# Antibody replacements against a Greek key crystallin domain

The target was a beta/gamma crystallin "Greek key" domain-containing protein from the fungal family Physalacriaceae, possibly a single domain of a longer chain. The site consisted mostly of loops, and the binder was an antibody Fv, numbered sequentially along each chain.

Target: MYFSTKSVAAFILSTLAFAYAAPAGVYFCVDPSFQGSCAYVTAEAGTCISFAAGDSWNKAISSILPDVSTVCTFYSAVNCTGTTFQVTKEYATLVGTGFNEQASSFACS

Starting binder: VH: EVQLQQSGPELVKPGASVKISCKTSGYDFTGYAIYWVKQSLGKSLEWIGGNYLEIDSTTYKQFFKGKATLTVDKSSSTAYMELRSLTSEDSAVYYCARFYDDKSGFMAFWGQGTSVTVSS VL: DIVMTQSQKFMSTSVGDRVSVTCKSSQNVNNYLAWYQQKPGQSPKALIYSASNRYSGVPDHFTGSGSGTDFTLTISNVQSADLAEYFCQQQYRLPLTFGGGTKLEIK

Structure prediction before any mutation:
Amino acid sequence: MYFSTKSVAAFILSTLAFAYAAPAGVYFCVDPSFQGSCAYVTAEAGTCISFAAGDSWNKAISSILPDVSTVCTFYSAVNCTGTTFQVTKEYATLVGTGFNEQASSFACS
Amino acid sequence: EVQLQQSGPELVKPGASVKISCKTSGYDFTGYAIYWVKQSLGKSLEWIGGNYLEIDSTTYKQFFKGKATLTVDKSSSTAYMELRSLTSEDSAVYYCARFYDDKSGFMAFWGQGTSVTVSS
Amino acid sequence: DIVMTQSQKFMSTSVGDRVSVTCKSSQNVNNYLAWYQQKPGQSPKALIYSASNRYSGVPDHFTGSGSGTDFTLTISNVQSADLAEYFCQQQYRLPLTFGGGTKLEIK
């Protein structure tokens, strides 16, 4: 699944999907302290979301806030491959983590 | 007591390479990034890059790509910087440094510095 | 890259005075700003992080202030031991960048 900056709205599966995986959401921004362009994304838990190479979000994220009790893994390459960074809490800055502006995909659970 | 102990001064000829060590103690080496900083004779401080040991990643300032190679030896808790194809512009004091933690982003711990002099 | 500018390269003062070292960033860095002290022949030492928080062991006559693009390190009741060069550094965005430094001379 590829992210689109025009499609930042949450999507919720039908009432039948309530019997499947619960949605998992994450908020992220291009600048530290949740500044600049921001997005909130939800998907079925375990769904990999990729930023295409020409997408302005690709390798641009500098702050991340997952939903309460949500764990997101961010990846340095598309399709949830490459180097990983696991996010279990708010990161107002990624500068000290080695993952500042490195994410090309993510998945939450 | 966090300590960063750097190797001694280097006097080298143009075109040569040098490898500076930064031996750490007093903390879990793999839990923190190690950064390298150049201080030229104008007393400007310039960030070279860092090793992010928790994720086995290395980042360079663009200018230093191809000039510097940053490596680590986890078994000896030692970080290394190799500078290649040395010129007089590489004459400087080089520091290794560690962030306080991954959230604050400031260099709380510094090595004593390694002087590199490239003689013509 | 974010350019950090310390407009005064040198400042001269007397013991007991108050001095202010300024730092300006080329773009907003919020409070992601640190101050370092470097005494002659020594490595840098951290003074201030997050623009206004004193690092452990730093005397309370060092005060950091400012946010966004304009920052000040204030040294009240200057001591002879404060003879040093002072650098600001932003940690908002890579590459990390430093100001050019301000040398404080004690008369």
């Amino acid at each position: 699944m590829y992210f689109s900056t025009k499609s930042v709205a949450a999507f919720i599966l039908s009432t039948l999907a309530f019997a499947y995986a619960a949605p998992a959401g994450v908020y992220f921004c291009v600048d530290p302290s949740f500044q600049g362009s921001c997005a909130y994304v939800t998907a079925e838990a375990g769904t990999c979301i990729s930023f295409a190479a020409g997408d302005s979000w690709n390798k641009a994220i500098s702050s991340i806030l997952p939903d309460v009790s949500t764990v997101c893994t961010f990846y340095s390459a598309v399709n949830c491959t490459g180097t990983t960074f696991q996010v279990t809490k708010e990161y107002a800055t990624l500068v000290g983590t080695g993952f500042n502006e490195q994410a090309s995909s993510f998945a939450c659970s | 007591e966090v300590q960063l102990q750097q190797s001694g001064p280097e006097l080298v000829k143009p075109g040569a390479s040098v490898k500076i060590s930064c031996k750490t103690s007093g903390y879990d080496f793999t839990g923190y990034a190690i950064y390298w900083v150049k201080q030229s004779l104008g007393k400007s401080l310039e960030w070279i890059g860092g090793n992010y040991l928790e994720i086995d990643s290395t980042t360079y300032k663009q200018f230093f790509k191809g000039k510097a190679t940053l490596t680590v030896d986890k078994s000896s808790s030692t970080a290394y910087m190799e500078l290649r194809s040395l010129t007089s512009e590489d004459s400087a004091v080089y520091y290794c440094a560690r962030f306080y933690d991954d959230k604050s982003g400031f260099m709380a711990f510094w090595g004593q510095g390694t002087s590199v002099t490239v003689s013509s | 890259d974010i350019v950090m500018t310390q407009s005064q390269k040198f400042m001269s003062t007397s013991v007991g005075d108050r001095v202010s070292v300024t730092c300006k960033s080329s773009q907003n860095v919020n409070n992601y700003l640190a101050w370092y002290q470097q005494k002659p022949g020594q490595s840098p030492k951290a003074l201030i992080y997050s623009a206004s928080n004193r690092y452990s062991g730093v005397p309370d006559h060092f005060t950091g202030s400012g946010s966004g693009t304009d920052f000040t390190l204030t040294i009240s009741n200057v001591q002879s031991a404060d003879l040093a060069e002072y650098f600001c550094q932003q940690q908002y965005r890579l590459p990390l960048t430093f100001g050019g430094g301000t040398k404080l001379e004690i008369k």

Every structure and effect described here came from computation, and none was measured.

Initially, heavy Y52, I55 and F99 lay against the target's V95–G98 loop, and heavy K103 sat near target K89. Light Y32, Y92 and R93 gathered around target D31–S33. Each mutant was compared with the parent, meaning the best design up to that point.

## The rim and the heavy-chain loops

The first mutant combined heavy E54A with light N30G, and predicted binding was much weaker than the parent's. Heavy E54 had lacked a steady partner, and light N30 had only grazed target P32, S33 and Q35. The mutant could not be placed reliably, and such sparse contacts did not explain why.

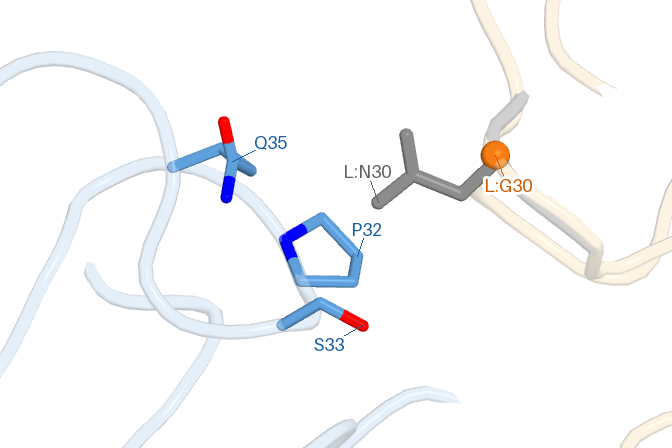
Light N30G near target P32, S33 and Q35, with the mutant overlaid on the parent's pose (old side chain gray, new orange, target blue). In every panel, a dashed line is a polar contact in that particular model; the discussion ignores those that don't recur across predictions.

The binder bearing heavy K103T and light Q91E was predicted to engage the target more tightly, and became the parent. Threonine removed the positive charge beside target K89, rested against target Y91 and formed a backbone-to-backbone hydrogen bond with G96. Light 91 stayed marginal. Relief of repulsion was a plausible cause, although the replacements were not separated.

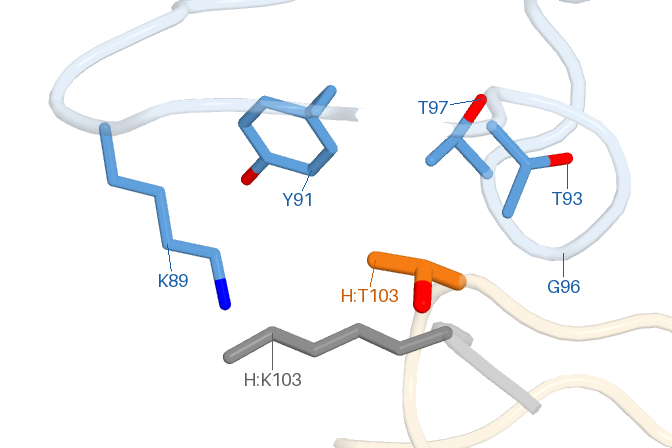
Heavy K103T with target K89, Y91, T93, G96 and T97.

With heavy Y52N and I55L introduced, the computed verdict was severe impairment. The tyrosine had covered target G96–G98, whereas asparagine touched T97 and hydrogen-bonded to the backbone of G96 and T97. Leucine shifted from target G98 to F85 and T97. Glycines leave their backbone exposed for a flat ring to lie on, and losing that cover may have mattered.

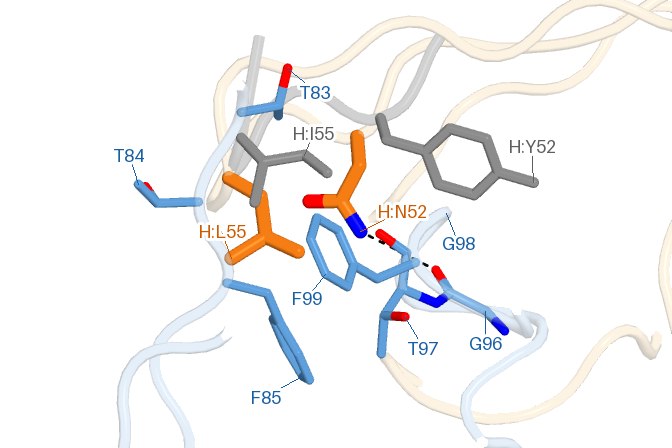
Heavy Y52N and I55L with target T83–F85 and G96–F99.

Heavy S57R made the modelled binding far worse. Serine had no consistent contact, while arginine hydrogen-bonded to target T83, Q102 and the G98 backbone. The added bonds did not explain the loss, though arginine is costly to immobilize and strip of water.

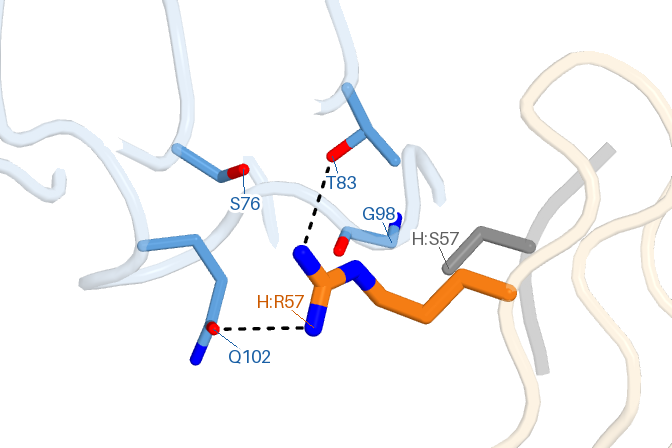
Heavy S57R with target S76, T83, G98 and Q102.

For heavy F99D with T103D, the prediction was greatly weakened binding. Heavy F99 had rested on target G96, and heavy T103 had reached Y91 and G96. No dependable pose emerged afterwards. Carboxylates probably suited this uncharged surface poorly, but either replacement could have been responsible.

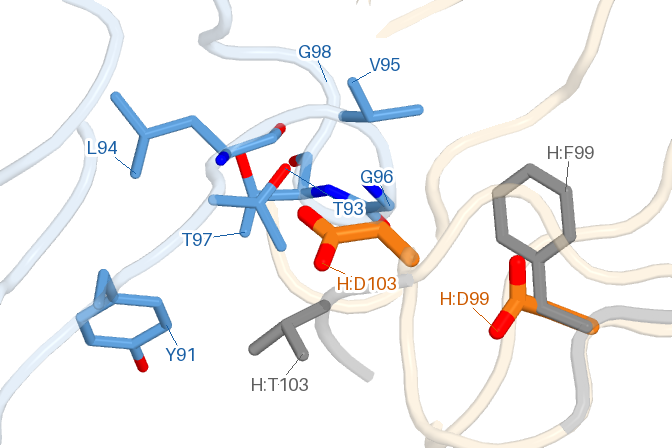
Heavy T103D and F99D overlaid on the parent's pose, with target Y91 and T93–G98.

## CDR-L3 and the target's acidic patch

The mutant carrying light R93G was expected to hold the target far less tightly. Arginine had formed salt bridges with target D31 and E101, whereas glycine merely brushed V95. As a lone replacement, it gave good reason to think that this acidic patch needed a long, positive side chain.

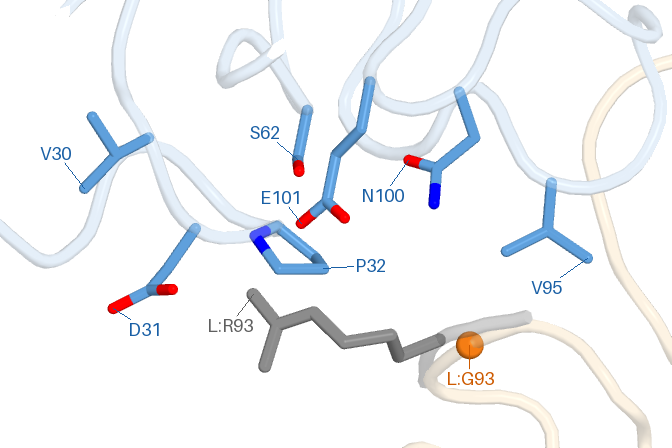
Light R93G with target V30–P32, S62, V95, N100 and E101.

When light Y92L was introduced, predicted binding fell sharply. Both residues leaned on target P32, so the contacts alone did not account for it. Aromatic rings stack well against proline, and branched leucine may have fitted that spot badly.

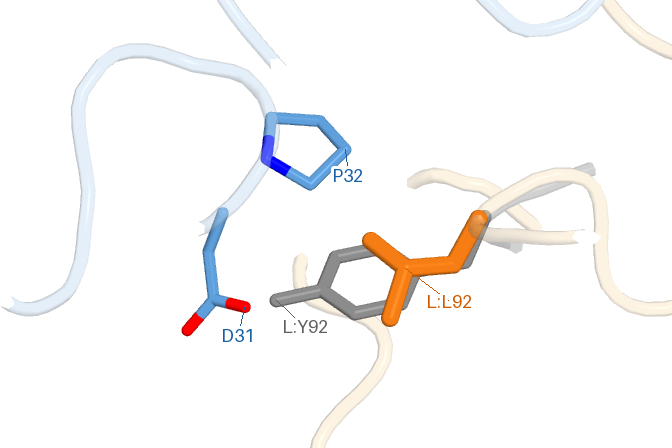
Light Y92L with target D31 and P32.

## Around target V95

Heavy G105V made the binder bind better in the model, and was carried forward. Glycine had scarcely reached target V95, while valine nestled against it. Heavy D102 traded its salt bridge with target K89 for contact with G96, and heavy T103 lost its hold on Y91 and G96. Added hydrophobic contact, or a reshaped CDR-H3, apparently outweighed those losses.

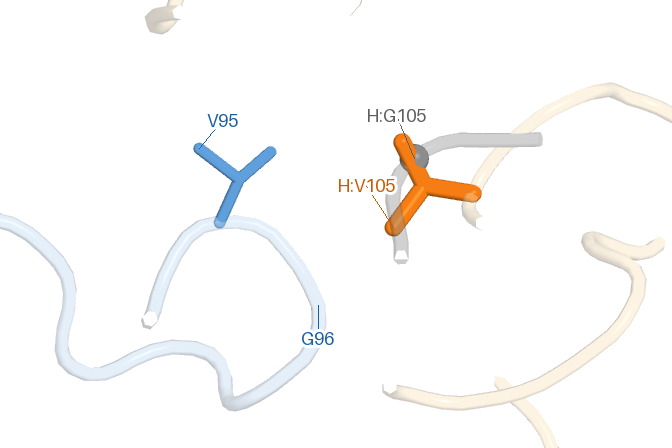
Heavy G105V with target V95 and G96.

Heavy S57R paired with light L94N drew a prediction of much weaker binding. Arginine again bonded to target Q102 and the G98 backbone, while asparagine gave up most of leucine's contact with V95. Heavy Y52 lost a hydrogen bond to the V95 backbone, and heavy D102 left G96. Since S57R had already done badly alone, the cost of L94N remained unclear.

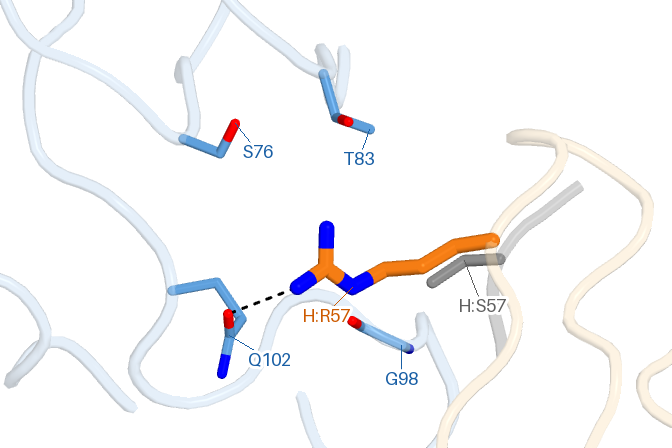
Heavy S57R with target S76, T83, G98 and Q102.

## The light-chain tyrosines

The binder with light Y32F and Y92F was predicted to engage less tightly than the parent. Both rings stayed against target P32, but light 32 lost the hydroxyl that had bonded to S33. Heavy Y52 also lost its bond to target V95, and heavy D102 its contact with G96. The rings alone seemed insufficient, although neither hydroxyl was tested separately.

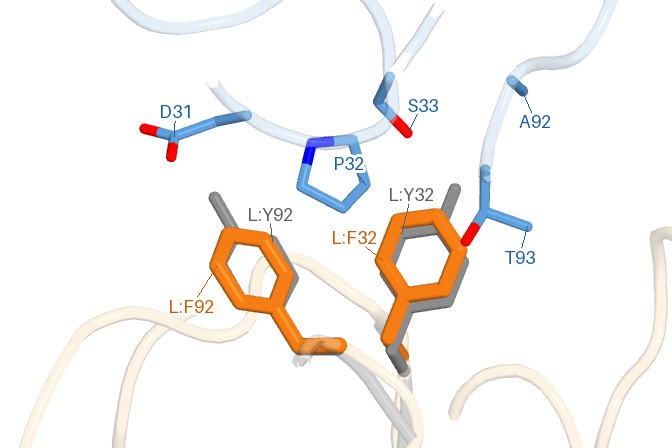
Light Y32F and Y92F with target D31–S33, A92 and T93.

## CDR-H3 and light 91

With heavy S104T and light E91M, the computed verdict was improvement, and both passed into the parent. Heavy 104 had no stable target contact before or after, and light 91 only skimmed V95 and, as methionine, T93. Elsewhere, heavy D102 left target G96, regained K89 and hydrogen-bonded to Y91. Heavy F99 took up target V95 as heavy V105 and light L94 released it. The benefit therefore looked indirect, perhaps a resettling of the loops, and could not be assigned to either replacement.

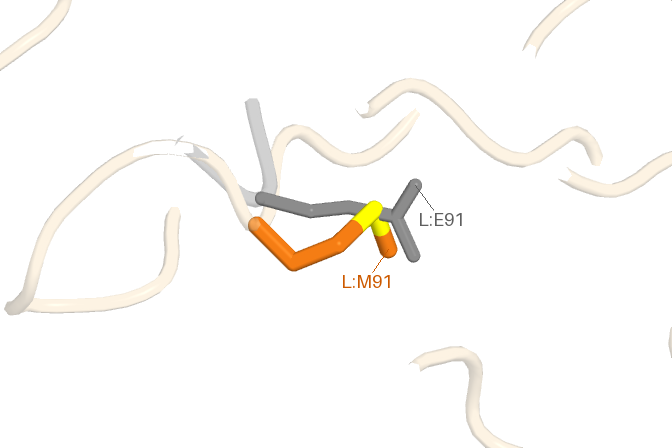
Light E91M, with no target residue close enough to be drawn.

Heavy T103K and light M91Q, both returns to starting residues, made the predicted binding worse. Heavy 103 left target Y91 and pressed a positive charge against K89, while light 91 remained peripheral. Heavy F99 lost target V95, light L94 regained it, and heavy V105 moved from T93 to G96. This agreed with the earlier suggestion of repulsion, again without isolating it.

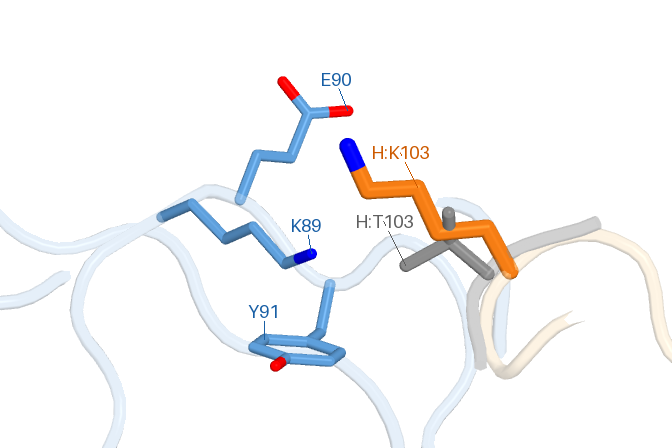
Heavy T103K with target K89, E90 and Y91.

## Heavy 52 and the glycine-rich loop

For heavy A33Q with Y52H, modelled binding was far below the parent's. Tyrosine had spanned target G96–G98 and bonded to the V95 backbone, but histidine hardly reached T97. Glutamine bonded to the target G98 backbone, where alanine had only brushed G96, and heavy Y35, I55 and S57 found new contacts. That rearrangement apparently did not make up for the tyrosine, though the larger residue at heavy 33 may have contributed.

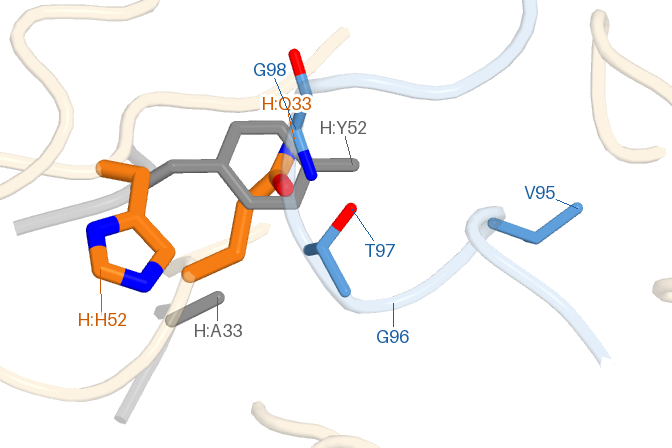
Heavy Y52H and A33Q with target V95–G98.

The binder bearing heavy Y52N alone was expected to engage less tightly. Asparagine bonded to the target T97 backbone and touched G98, but lost the V95 bond and the broad coverage. This isolated the tyrosine's value. The drop was milder than with I55L included, hinting that leucine had added harm, although the parents differed.

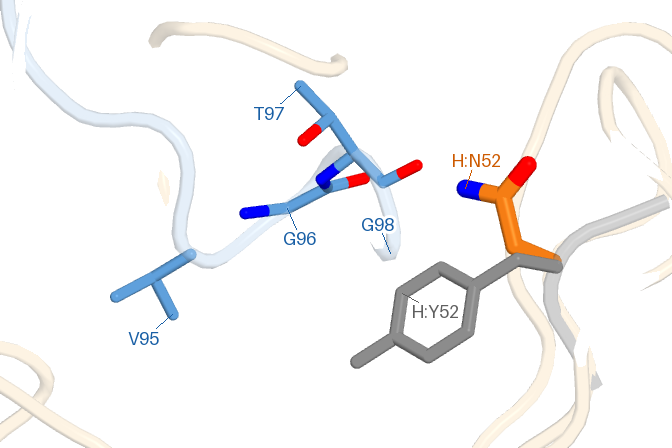
Heavy Y52N with target V95–G98.

When heavy Y52F and light Y92S were introduced, the forecast was impaired binding. Phenylalanine still covered target G96–G98 but could not bond to the V95 backbone. Serine kept only slight contact with target P32, and light L94 settled onto V95. Either replacement could have caused the loss. It was smaller than for light Y92L on an earlier parent, so losing the ring probably did not fully explain leucine's result.

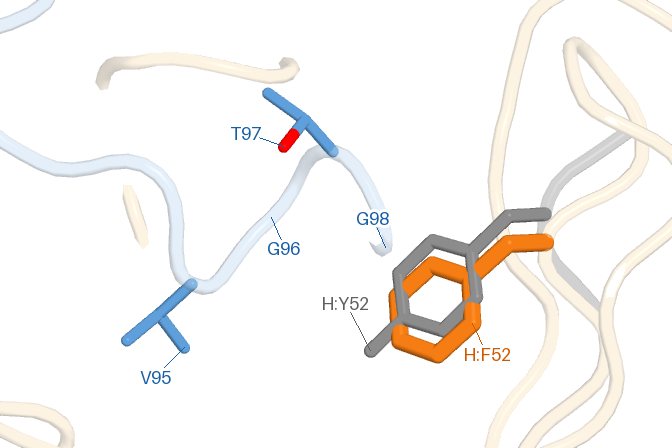
Heavy Y52F with target V95–G98.

Heavy Y52Q with F99V also made the binder bind worse in the model. Glutamine touched target T97 and G98 and bonded to the backbone of G96 instead of V95. Valine kept none of phenylalanine's steady contact with V95 and G96, although heavy V105 moved there from T93. The smaller side chains presumably covered the loop less well, with each one's share unresolved.

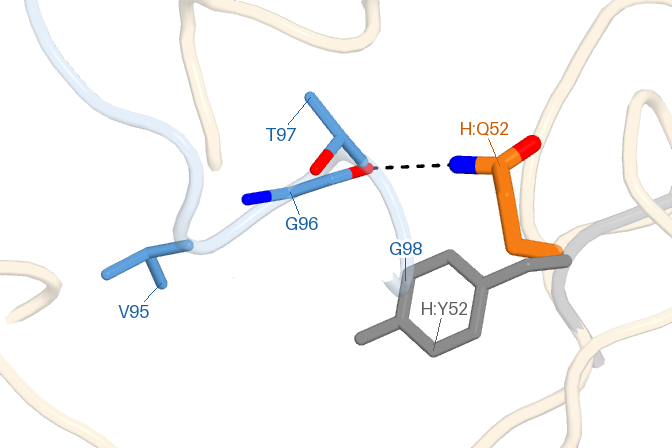
Heavy Y52Q with target V95–G98.

## What this target wanted

The best design carried heavy K103T, S104T and G105V with light Q91M. Its predicted binding was far better than the starting binder's, and its interface was modelled with confidence.

Final binder: VH: EVQLQQSGPELVKPGASVKISCKTSGYDFTGYAIYWVKQSLGKSLEWIGGNYLEIDSTTYKQFFKGKATLTVDKSSSTAYMELRSLTSEDSAVYYCARFYDDTTVFMAFWGQGTSVTVSS VL: DIVMTQSQKFMSTSVGDRVSVTCKSSQNVNNYLAWYQQKPGQSPKALIYSASNRYSGVPDHFTGSGSGTDFTLTISNVQSADLAEYFCQQMYRLPLTFGGGTKLEIK

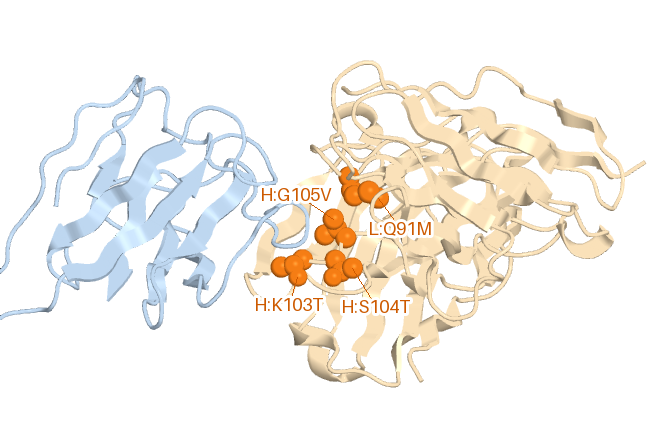
The final complex, with the target pale blue, the binder pale orange and side chains that differ from the start as orange spheres.

The predictions favored aromatic cover for the target's V95–G98 loop. Tyrosine at heavy 52 supplied both a ring and a backbone hydrogen bond, flanked by heavy I55 and F99, which were only ever replaced in pairs. On the light chain, they favored R93 against target D31 and E101, and tyrosines at 32 and 92 around P32 and S33.

In CDR-H3, they favored valine over glycine at heavy 105, which ended up against target T93. The best design also had heavy D102 facing target K89 and Y91, uncharged threonine at heavy 103, and heavy T104 and light M91 in seemingly indirect roles.

The clearest things to avoid were arginine at heavy 57, asparagine at heavy 52, leucine at light 92 and glycine at light 93. Paired replacements also argued against lysine beside target K89 and aspartates at heavy 99 and 103. New hydrogen bonds alone were a poor guide to predicted binding at this site.